# Antibody substitutions at the surface of Wallemia replication factor A protein 3

The surface this antibody Fv covers on Wallemia replication factor A protein 3 spans several strands, their adjoining loops and a short helical stretch. It mixes polar and charged side chains with exposed hydrophobic ones.

Target sequence: MDVSTIYVNSSNLNNFIGTTVRLVGKVLKVNENVAMLESTDGGQISVTMNRESDYGHSKFVEIIGKVQSEFAVQEYTSIPLGDELDLGAIDRVIQVMLKHRDIF

Starting Fv: VH: EVQLVESGAEVKKPGSSVKVSCKASGGNFRYYAISWVRQAPGQGLEWMGRIKPAYDNTRYAQKFQGRVTITADESTSTAYMELSSLRSEDTAVYYCARFEDDPLSDNYGYWGQGTTVTVSS VL: QSALTQPASVSGSLGQSVTISCTGTSSDIGGGLYVSWYQQHPGKAPNLMIYDTIRSSGVSNRFSGSKSGNTASLTISGLQAEDEADYYCSSYDTSGNLVFGGGTKLTVL

Computed backbone of the complex, before any changes:
Amino acid sequence: MDVSTIYVNSSNLNNFIGTTVRLVGKVLKVNENVAMLESTDGGQISVTMNRESDYGHSKFVEIIGKVQSEFAVQEYTSIPLGDELDLGAIDRVIQVMLKHRDIF
Amino acid sequence: EVQLVESGAEVKKPGSSVKVSCKASGGNFRYYAISWVRQAPGQGLEWMGRIKPAYDNTRYAQKFQGRVTITADESTSTAYMELSSLRSEDTAVYYCARFEDDPLSDNYGYWGQGTTVTVSS
Amino acid sequence: QSALTQPASVSGSLGQSVTISCTGTSSDIGGGLYVSWYQQHPGKAPNLMIYDTIRSSGVSNRFSGSKSGNTASLTISGLQAEDEADYYCSSYDTSGNLVFGGGTKLTVL
């Protein structure tokens, strides 16, 4: 449960402040150690990158990290997901998982 | 460039309501949280609540629960804060503000100019 | 009442350094949540200076932020006359509320 942490999107981030979550996003820009991601629901999330992170050329990433605010996450680790991903389809799955958290 | 422009100053009687507007220009109004923060004369900043326009998602500070209503109109890029059952201690400057927690963004930390609301009989 | 505690005032002479403290609890700063610092000149809205330990765009490197345990600190070196202002810290807490400190008036002597 705790290490198989739940997936969230930008609209639910506020409910998990101080906890570790998973999220999927499109990399919009990277400035210094801060990345701006488009969440699966279209909102933006700022990610303070782990100094070892290198998203490379990947347009999409999965972030495991600590929620710092309703729009900010501190990265623990990241997984590049490549250049092709349907954020909307992933968001529909995330919404189901959030509604049925005691099953997942 | 993002700007937040608030409605003009208001003078209100105790027991009435006030509705302050905050028009945003630039940026993605739909996806930003718009917060309302007030500051009584000579006092500090006090967060009242916020709305995320895209998500039908509001949050109010406990102190204001039941008296404050925060709404947004995406078609005009305008957020609203309505405070009811006004008391003299509600006399303050009311700010709207956008927070993104990305200090490298042009849009982070923008505040409106403030709306003075005076509650007196 | 503020959940974050700041001294009411601090002072320093031109060219000196000052540090403004911001003490919270395990529900905010002590839980490892980010602290922001705002500068407010009289009659104006606050401006973001520091996001946790990162300076906001355009902010002089004379401003720095640090955090340890329940306490965050804003340090201003090489004090200049324009640094005279009110300074506020803020953090989200684990309940999802944004919390401000009570504010610190900085006087430059």
């Amino acid at each position: 449960m705790d290490v198989s942490t739940i997936y969230v999107n930008s609209s639910n981030l506020n409910n998990f402040i101080g906890t570790t979550v998973r999220l999927v996003g499109k990399v919009l820009k990277v400035n210094e150690n801060v990345a701006m991601l488009e969440s699966t629901d279209g909102g933006q999330i700022s990610v303070t990158m782990n100094r070892e992170s290198d998203y490379g050329h990947s347009k999409f990433v999965e972030i495991i990290g600590k929620v710092q605010s309703e729009f900010a996450v501190q990265e623990y680790t990241s997984i590049p997901l490549g250049d092709e991903l349907d954020l909307g389809a992933i968001d529909r799955v995330i919404q189901v998982m959030l509604k049925h958290r005691d099953i997942f | 460039e993002v700007q937040l422009v608030e409605s003009g100053a208001e003078v209100k009687k105790p027991g009435s309501s006030v509705k302050v507007s905050c028009k945003a220009s630039g940026g993605n109004f739909r996806y930003y949280a718009i917060s309302w923060v007030r500051q009584a004369p000579g006092q500090g900043l006090e967060w009242m609540g916020r709305i995320k326009p895209a998500y039908d998602n509001t949050r109010y500070a406990q102190k204001f629960q039941g008296r404050v209503t925060i709404t947004a109109d995406e078609s005009t890029s305008t957020a609203y804060m309505e405070l009811s059952s006004l008391r003299s201690e509600d006399t303050a400057v009311y700010y709207c503000a956008r927070f993104e927690d990305d200090p490298l963004s042009d849009n982070y930390g923008y505040w409106g100019q403030g709306t003075t609301v005076t509650v007196s009989s | 009442q503020s959940a974050l505690t700041q001294p009411a005032s601090v002072s320093g002479s031109l060219g000196q350094s000052v540090t403004i403290s911001c003490t919270g609890t395990s529900s905010d700063i002590g839980g490892g949540l980010y602290v922001s610092w705002y500068q407010q000149h009289p009659g104006k809205a606050p401006n973001l200076m520091i996001y946790d330990t990162i300076r906001s765009s355009g902010v002089s490197n004379r401003f720095s932020g640090s955090k340890s345990g329940n306490t965050a600190s804003l340090t201003i070196s090489g004090l200049q006359a324009e640094d005279e202002a009110d300074y506020y810290c803020s953090s989200y807490d684990t309940s999802g509320n944004l919390v401000f400190g009570g504010g610190t008036k900085l006087t430059v002597l």

All structures and effects on binding here are a prediction model's estimates, not measurements. Binder residues are marked HC (heavy chain) or LC (light chain), and unmarked residues belong to the target. Numbering is sequential along each chain, rather than by an antibody scheme. Each design is built from and compared with the reference, the best design so far.

## Valine in place of HC Asp101

Does valine here make binding tighter, looser or the same?

Tighter, by prediction, and this design becomes the reference. Valine still rests against Phe71 but lacks the aspartate's backbone hydrogen bond to Ser46, while HC Leu104 and HC Ser105 now reach Lys29. A nonpolar side chain probably suits the aromatic neighbour better.

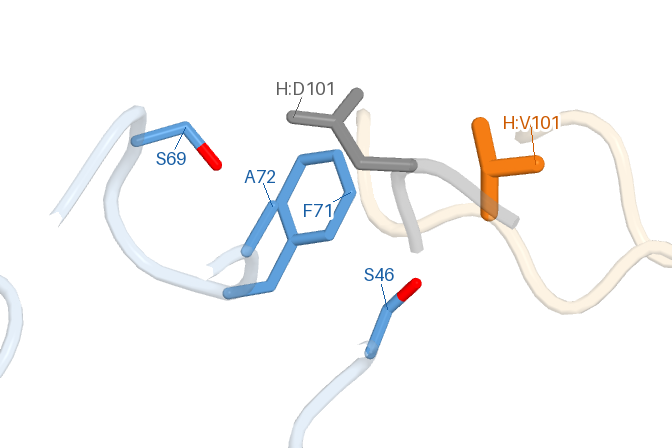
Valine (orange) in place of HC Asp101 (gray), with target residues in blue, including Ser46 and Phe71. Each close-up shows one of several predicted models, with close polar atoms joined by dashes; the text counts only contacts that most of the models share.

## Phenylalanine in place of LC Tyr34

Should I worry that removing this hydroxyl will wreck binding?

No, predicted binding is about the same, and the reference stays. Tyrosine lies against Gln68. Phenylalanine keeps that contact, adds a backbone hydrogen bond to it and touches Thr48 and Gln74, without evident benefit.

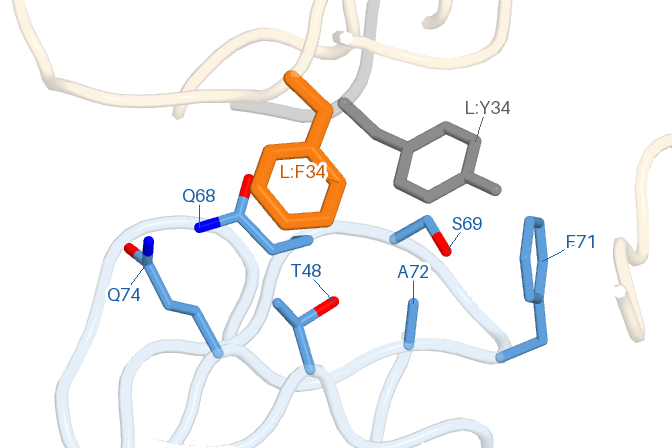
Phenylalanine in place of LC Tyr34, with Thr48, Gln68 and Gln74.

## Asparagine in place of HC Tyr31

Can you tell me whether asparagine here damages the interface?

Yes, predicted binding suffers greatly, so tyrosine stays. Its ring covers Gly42 and Gly43, and it hydrogen-bonds to the Asp41 backbone. Asparagine only grazes Gly42, apparently too short to replace those contacts.

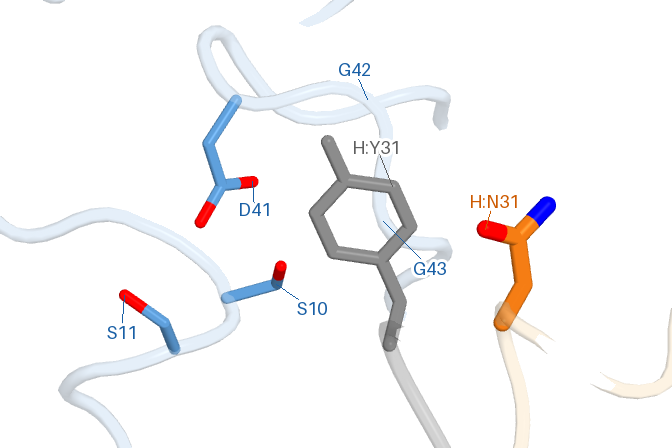
Asparagine in place of HC Tyr31, with Asp41, Gly42 and Gly43.

## Asparagine in place of HC Tyr31, tyrosine in place of HC Arg50, methionine in place of HC Glu100

Should this combination be avoided?

Yes, modelled binding drops, and it is set aside. Methionine extends beyond Phe71 to Met36, Gln44 and Ile45, but asparagine trades the contacts from Asp41 to Gly43 for Gln44. HC Tyr50 still meets Asn14 and Glu70, though without a positive charge. No single substitution can be blamed.

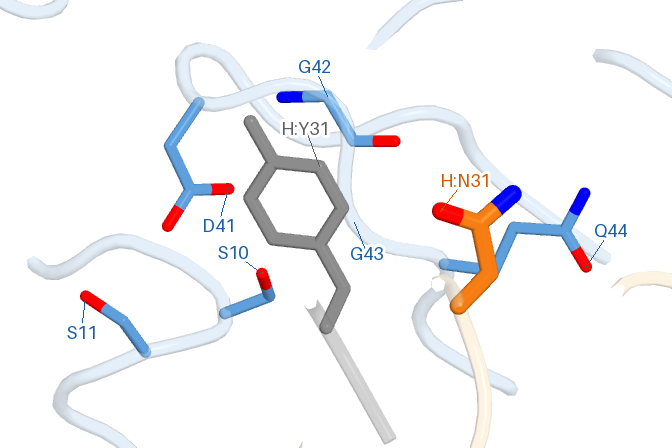
Asparagine in place of HC Tyr31, with Asp41 through Gln44.

## Histidine in place of HC Arg50, glutamine in place of HC Asn57, glycine in place of HC Arg59

True or false: is this design predicted to bind less tightly than the reference?

True, so the reference stands. Histidine stays against Glu70 but loses arginine's hydrogen bond to Asn14, and glycine gives up a faint touch on Asn14 and Asn15. Glutamine preserves the bond to the Ser11 backbone. A poorer hold on the helical stretch may explain the decline.

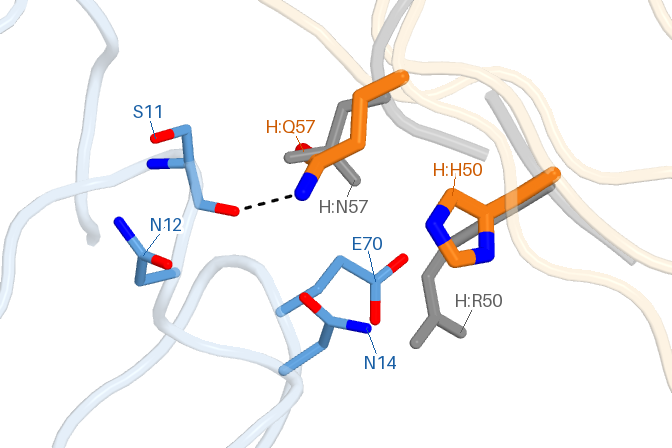
Glutamine in place of HC Asn57 and histidine in place of HC Arg50, with Ser11, Asn14 and Glu70, the old binder overlaid on the new pose.

## Asparagine in place of HC Thr58, phenylalanine in place of HC Glu100, lysine in place of LC Tyr92

What is the verdict on these together: tighter, looser or the same?

Far looser, by prediction, and none is kept. In the reference, HC Thr58 has no steady target contact, HC Glu100 touches Phe71, and LC Tyr92 lies against Ile17, Ser69 and Glu70. The new design cannot be placed reliably, leaving the cause unresolved.

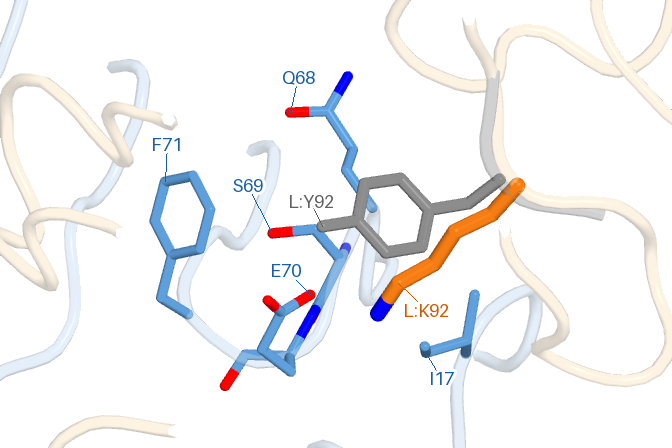
Lysine in place of LC Tyr92, overlaid on the earlier pose, with Ile17, Ser69 and Glu70.

## Valine in place of HC Ala33

Is a bulkier side chain here cause for worry?

Yes, binding is predicted to worsen, so the reference keeps alanine. Contact shifts from Glu70 to Phe71, while hydrogen bonds from LC Tyr92 to Glu70 and HC Ser105 to Lys29 disappear. In these surroundings, the extra bulk may shift the fit.

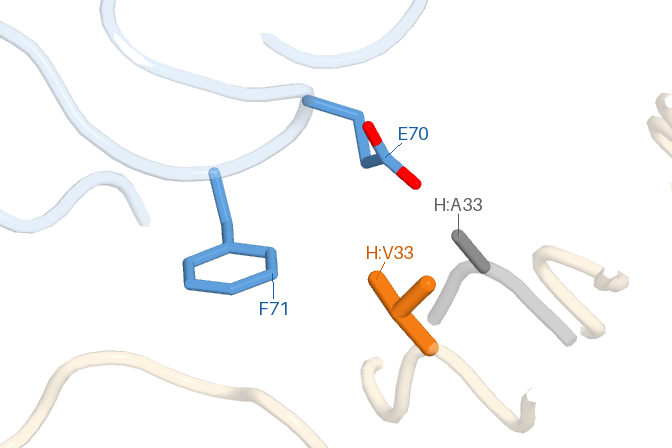
Valine in place of HC Ala33, with Glu70 and Phe71.

## Valine in place of HC Ala33, isoleucine in place of HC Lys52, phenylalanine in place of LC Tyr34

Does this combination damage the interface?

No, it is expected to benefit binding, and all three enter the reference. Lysine's hydrogen bonds to the Ser10 and Glu70 backbones give way to isoleucine packing against Asn14, Glu70 and Phe71. HC Val33 touches both Glu70 and Phe71, and LC Phe34 adds Thr48 and Gln74. Elsewhere, HC Val101 gains Met36, Gln44 and Ile45, while HC Tyr31 leaves Gly42 and Gly43.

Separately, the valine is unfavorable and the phenylalanine neutral. This suggests that isoleucine matters, perhaps by completing a hydrophobic cluster around Phe71, but it is never tried alone.

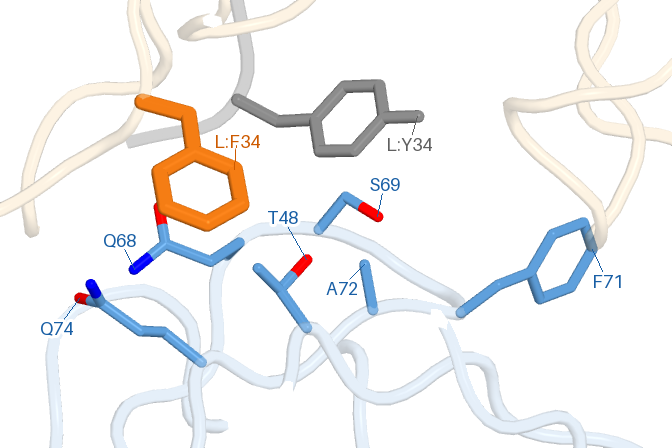
Phenylalanine in place of LC Tyr34, with Thr48, Gln68 and Gln74.

## Threonine in place of HC Val33

Should threonine be avoided here?

Not necessarily; it is neutral in the model, and valine stays. Both are branched, similar in size and in contact with Glu70 and Phe71, so the site seems to tolerate a hydroxyl when shape is preserved.

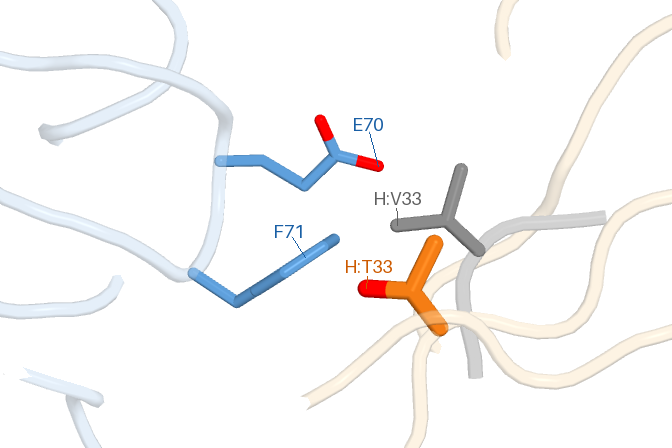
Threonine in place of HC Val33, with Glu70 and Phe71.

## Threonine in place of LC Gly32

Is it true that this design binds less tightly than the reference?

Yes, far less tightly by prediction, so glycine remains. Threonine hydrogen-bonds to Lys66, but glycine's backbone bond to Gln68 goes, as does that from LC Gly31 to Lys66. LC Leu33 also loses Gly18 and Gln68. The loop may need a shape that a branched residue resists.

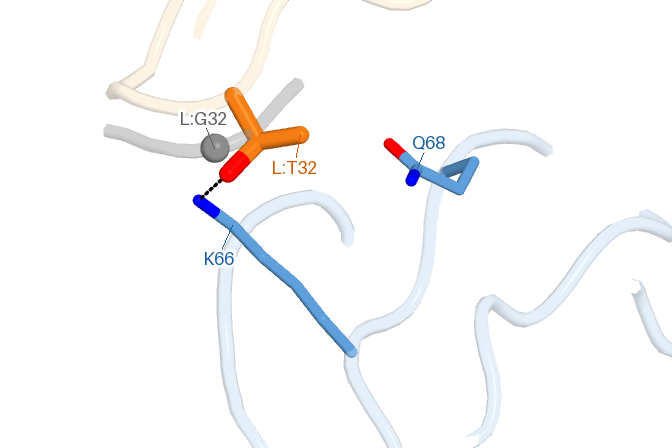
Threonine in place of LC Gly32, with Lys66 and Gln68.

## Asparagine in place of LC Leu33

Is binding tighter, looser or the same with asparagine?

Much looser, according to the model, and leucine is retained. Leucine nestles against Gly18 and Gln68, packing that a polar amide may reproduce poorly. That is tentative, since this design has no dependable position on the target.

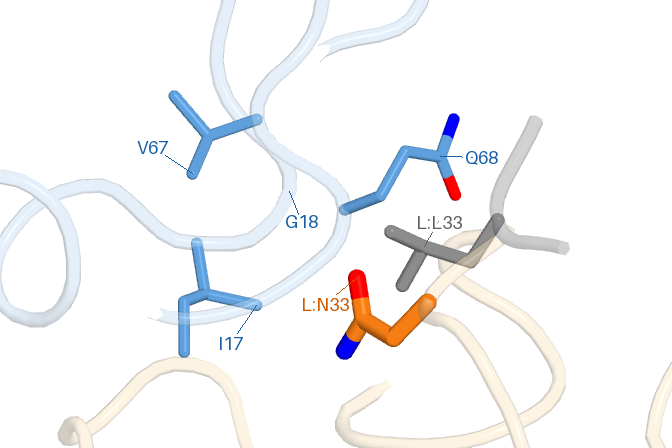
Asparagine in place of LC Leu33, with Ile17, Gly18 and Gln68.

## Lysine in place of LC Gly31

Should I be concerned about lysine here?

Yes, binding is predicted to worsen sharply, and glycine stays. The local contacts do not explain it: the backbone bond to Lys66 survives, and lysine adds Gly18. Farther off, HC Val33 loses Phe71, HC Ile52 loses Asn14 and HC Val101 loses Met36 as other contacts return, so the whole Fv may sit differently.

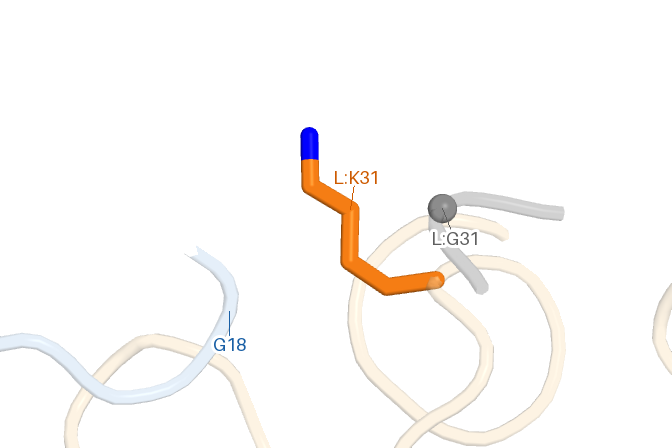
Lysine in place of LC Gly31, with Gly18.

## Glutamine in place of LC Tyr92

Would glutamine here harm the interface?

Yes, computed binding suffers badly, so the reference is unchanged. Tyrosine spreads over Ile17, Ser69 and Glu70 and hydrogen-bonds to Glu70. Glutamine can form hydrogen bonds but presumably cannot replace the broad ring; the model settles on no trustworthy complex.

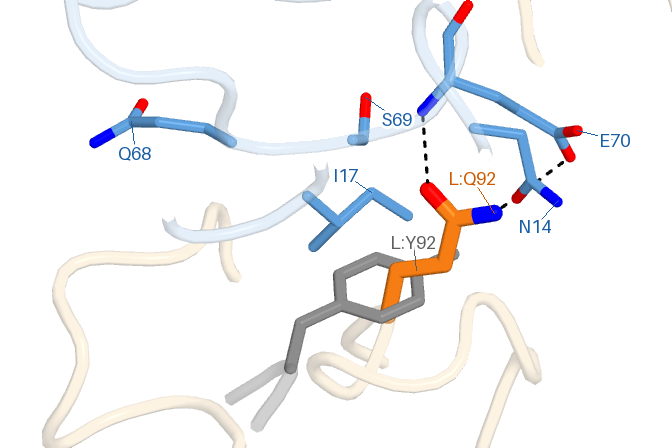
Glutamine in place of LC Tyr92, with Ile17, Ser69 and Glu70.

## Asparagine in place of HC Tyr31

Should this substitution be avoided in the current reference?

No, it boosts predicted binding and is carried forward. Tyrosine now merely brushes Phe71, as does asparagine. Unlike before, the ring has no hold on Gly42 and Gly43 to lose, which probably removes the penalty. The gain is harder to explain, though HC Tyr55 picks up packing against Ser10.

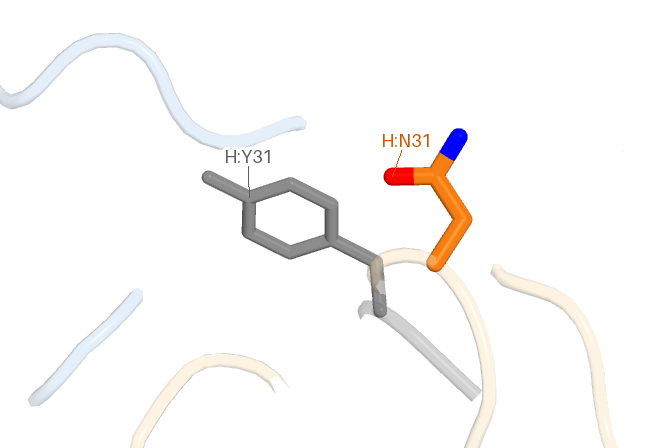
Asparagine in place of HC Tyr31, with no target residue near enough to draw.

## Tyrosine in place of LC Phe34

True or false: does restoring the hydroxyl loosen binding?

False; predicted binding is roughly equal, and phenylalanine stays. Tyrosine loses Thr48 but keeps the packing against Gln68 and Gln74 and the backbone bond to Gln68. Again the hydroxyl seems unimportant.

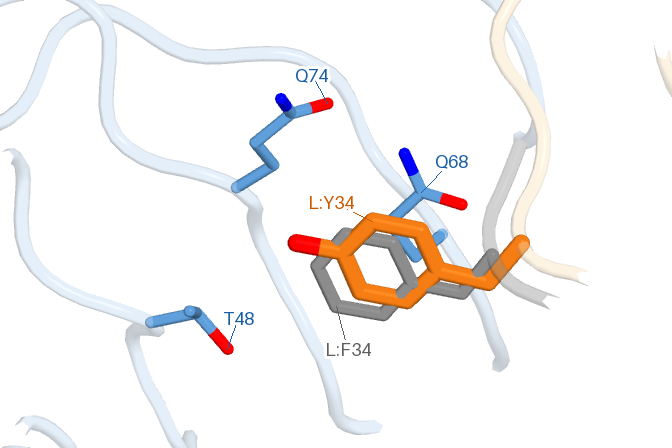
Tyrosine in place of LC Phe34, with Thr48, Gln68 and Gln74.

## Glutamate in place of HC Val101

What is the verdict on glutamate: tighter, looser or the same?

About the same, by prediction, so valine remains. Glutamate keeps Gln44, Phe71 and the backbone bond to Ser46 but loses Met36 and Ile45. Being longer than aspartate, it may pack with its carbon stem while holding the charge farther away, although the two acids occur in different backgrounds.

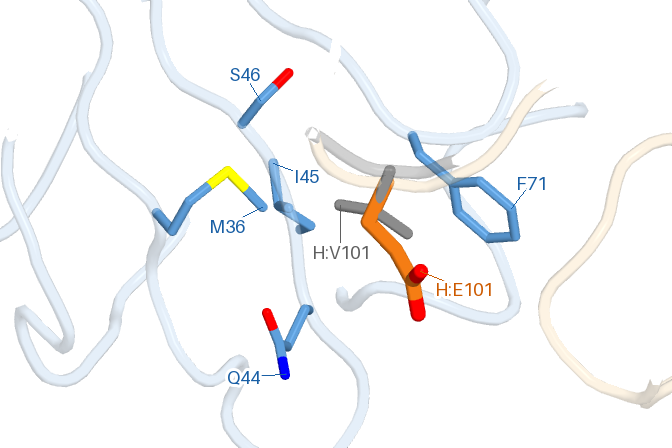
Glutamate in place of HC Val101, with Met36, Gln44, Ile45, Ser46 and Phe71.

## Threonine in place of LC Phe34

Should I worry about removing this ring altogether?

No, it seems to leave modelled binding alone, and the reference stands. Threonine gives up packing against Thr48, Gln68 and Gln74 but keeps the backbone bond to Gln68 and adds a side-chain bond to it. That polar contact may compensate, or the ring may contribute little.

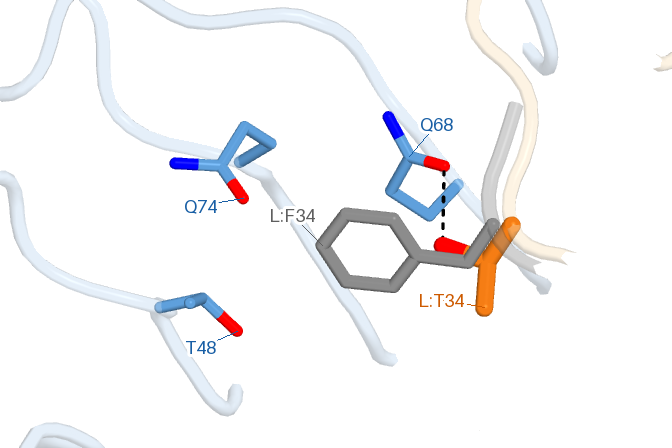
Threonine in place of LC Phe34, with Thr48, Gln68 and Gln74.

## Lysine in place of HC Arg50

Does exchanging one positive side chain for another damage the interface?

Yes, binding is expected to suffer, so arginine is kept. Both hydrogen-bond to Asn14 and form a salt bridge with Glu70, but with lysine, HC Arg59 loses its bond to the Asn14 backbone. Arginine's broad, flat tip may organize this region better.

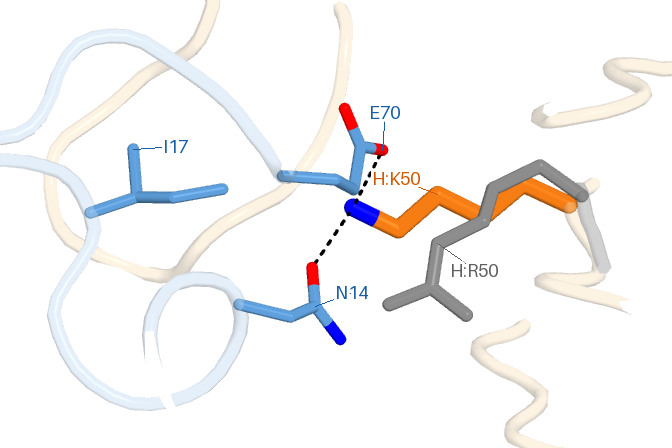
Lysine in place of HC Arg50, with Asn14, Ile17 and Glu70.

## What does this target want from a binder?

The best design overall is predicted to bind far better than the start. It has asparagine in place of HC Tyr31, valine in place of HC Ala33, isoleucine in place of HC Lys52, valine in place of HC Asp101 and phenylalanine in place of LC Tyr34.

Its sequence: VH: EVQLVESGAEVKKPGSSVKVSCKASGGNFRNYVISWVRQAPGQGLEWMGRIIPAYDNTRYAQKFQGRVTITADESTSTAYMELSSLRSEDTAVYYCARFEVDPLSDNYGYWGQGTTVTVSS VL: QSALTQPASVSGSLGQSVTISCTGTSSDIGGGLFVSWYQQHPGKAPNLMIYDTIRSSGVSNRFSGSKSGNTASLTISGLQAEDEADYYCSSYDTSGNLVFGGGTKLTVL

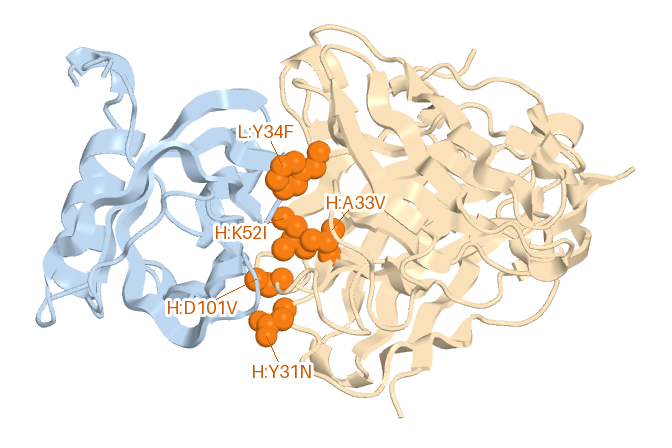
The whole complex, with the target pale blue, the binder pale orange and side chains that differ from the start as orange spheres.

The predictions favor compact, mostly nonpolar side chains around Phe71, supplied by HC Val33, HC Ile52 and HC Val101. In that setting, HC Thr33 or HC Glu101 is tolerated. Beside this cluster, they favor HC Arg50 spanning Asn14 and Glu70, and LC Tyr92 covering Ile17 and Ser69 while bonding to Glu70.

Along Lys66 and Gln68, the favored arrangement is a loop that bonds through its backbone, with LC Gly31, LC Gly32 and hydrophobic LC Leu33. LC position 34 is more permissive, accepting phenylalanine, tyrosine or threonine.

The predictions argue against bulk at those glycines, amides in place of LC Leu33 or LC Tyr92, and lysine in place of HC Arg50. Other choices depend on context: HC Val33 is favored only in combination, and HC Asn31 only where tyrosine no longer covers Gly42 and Gly43.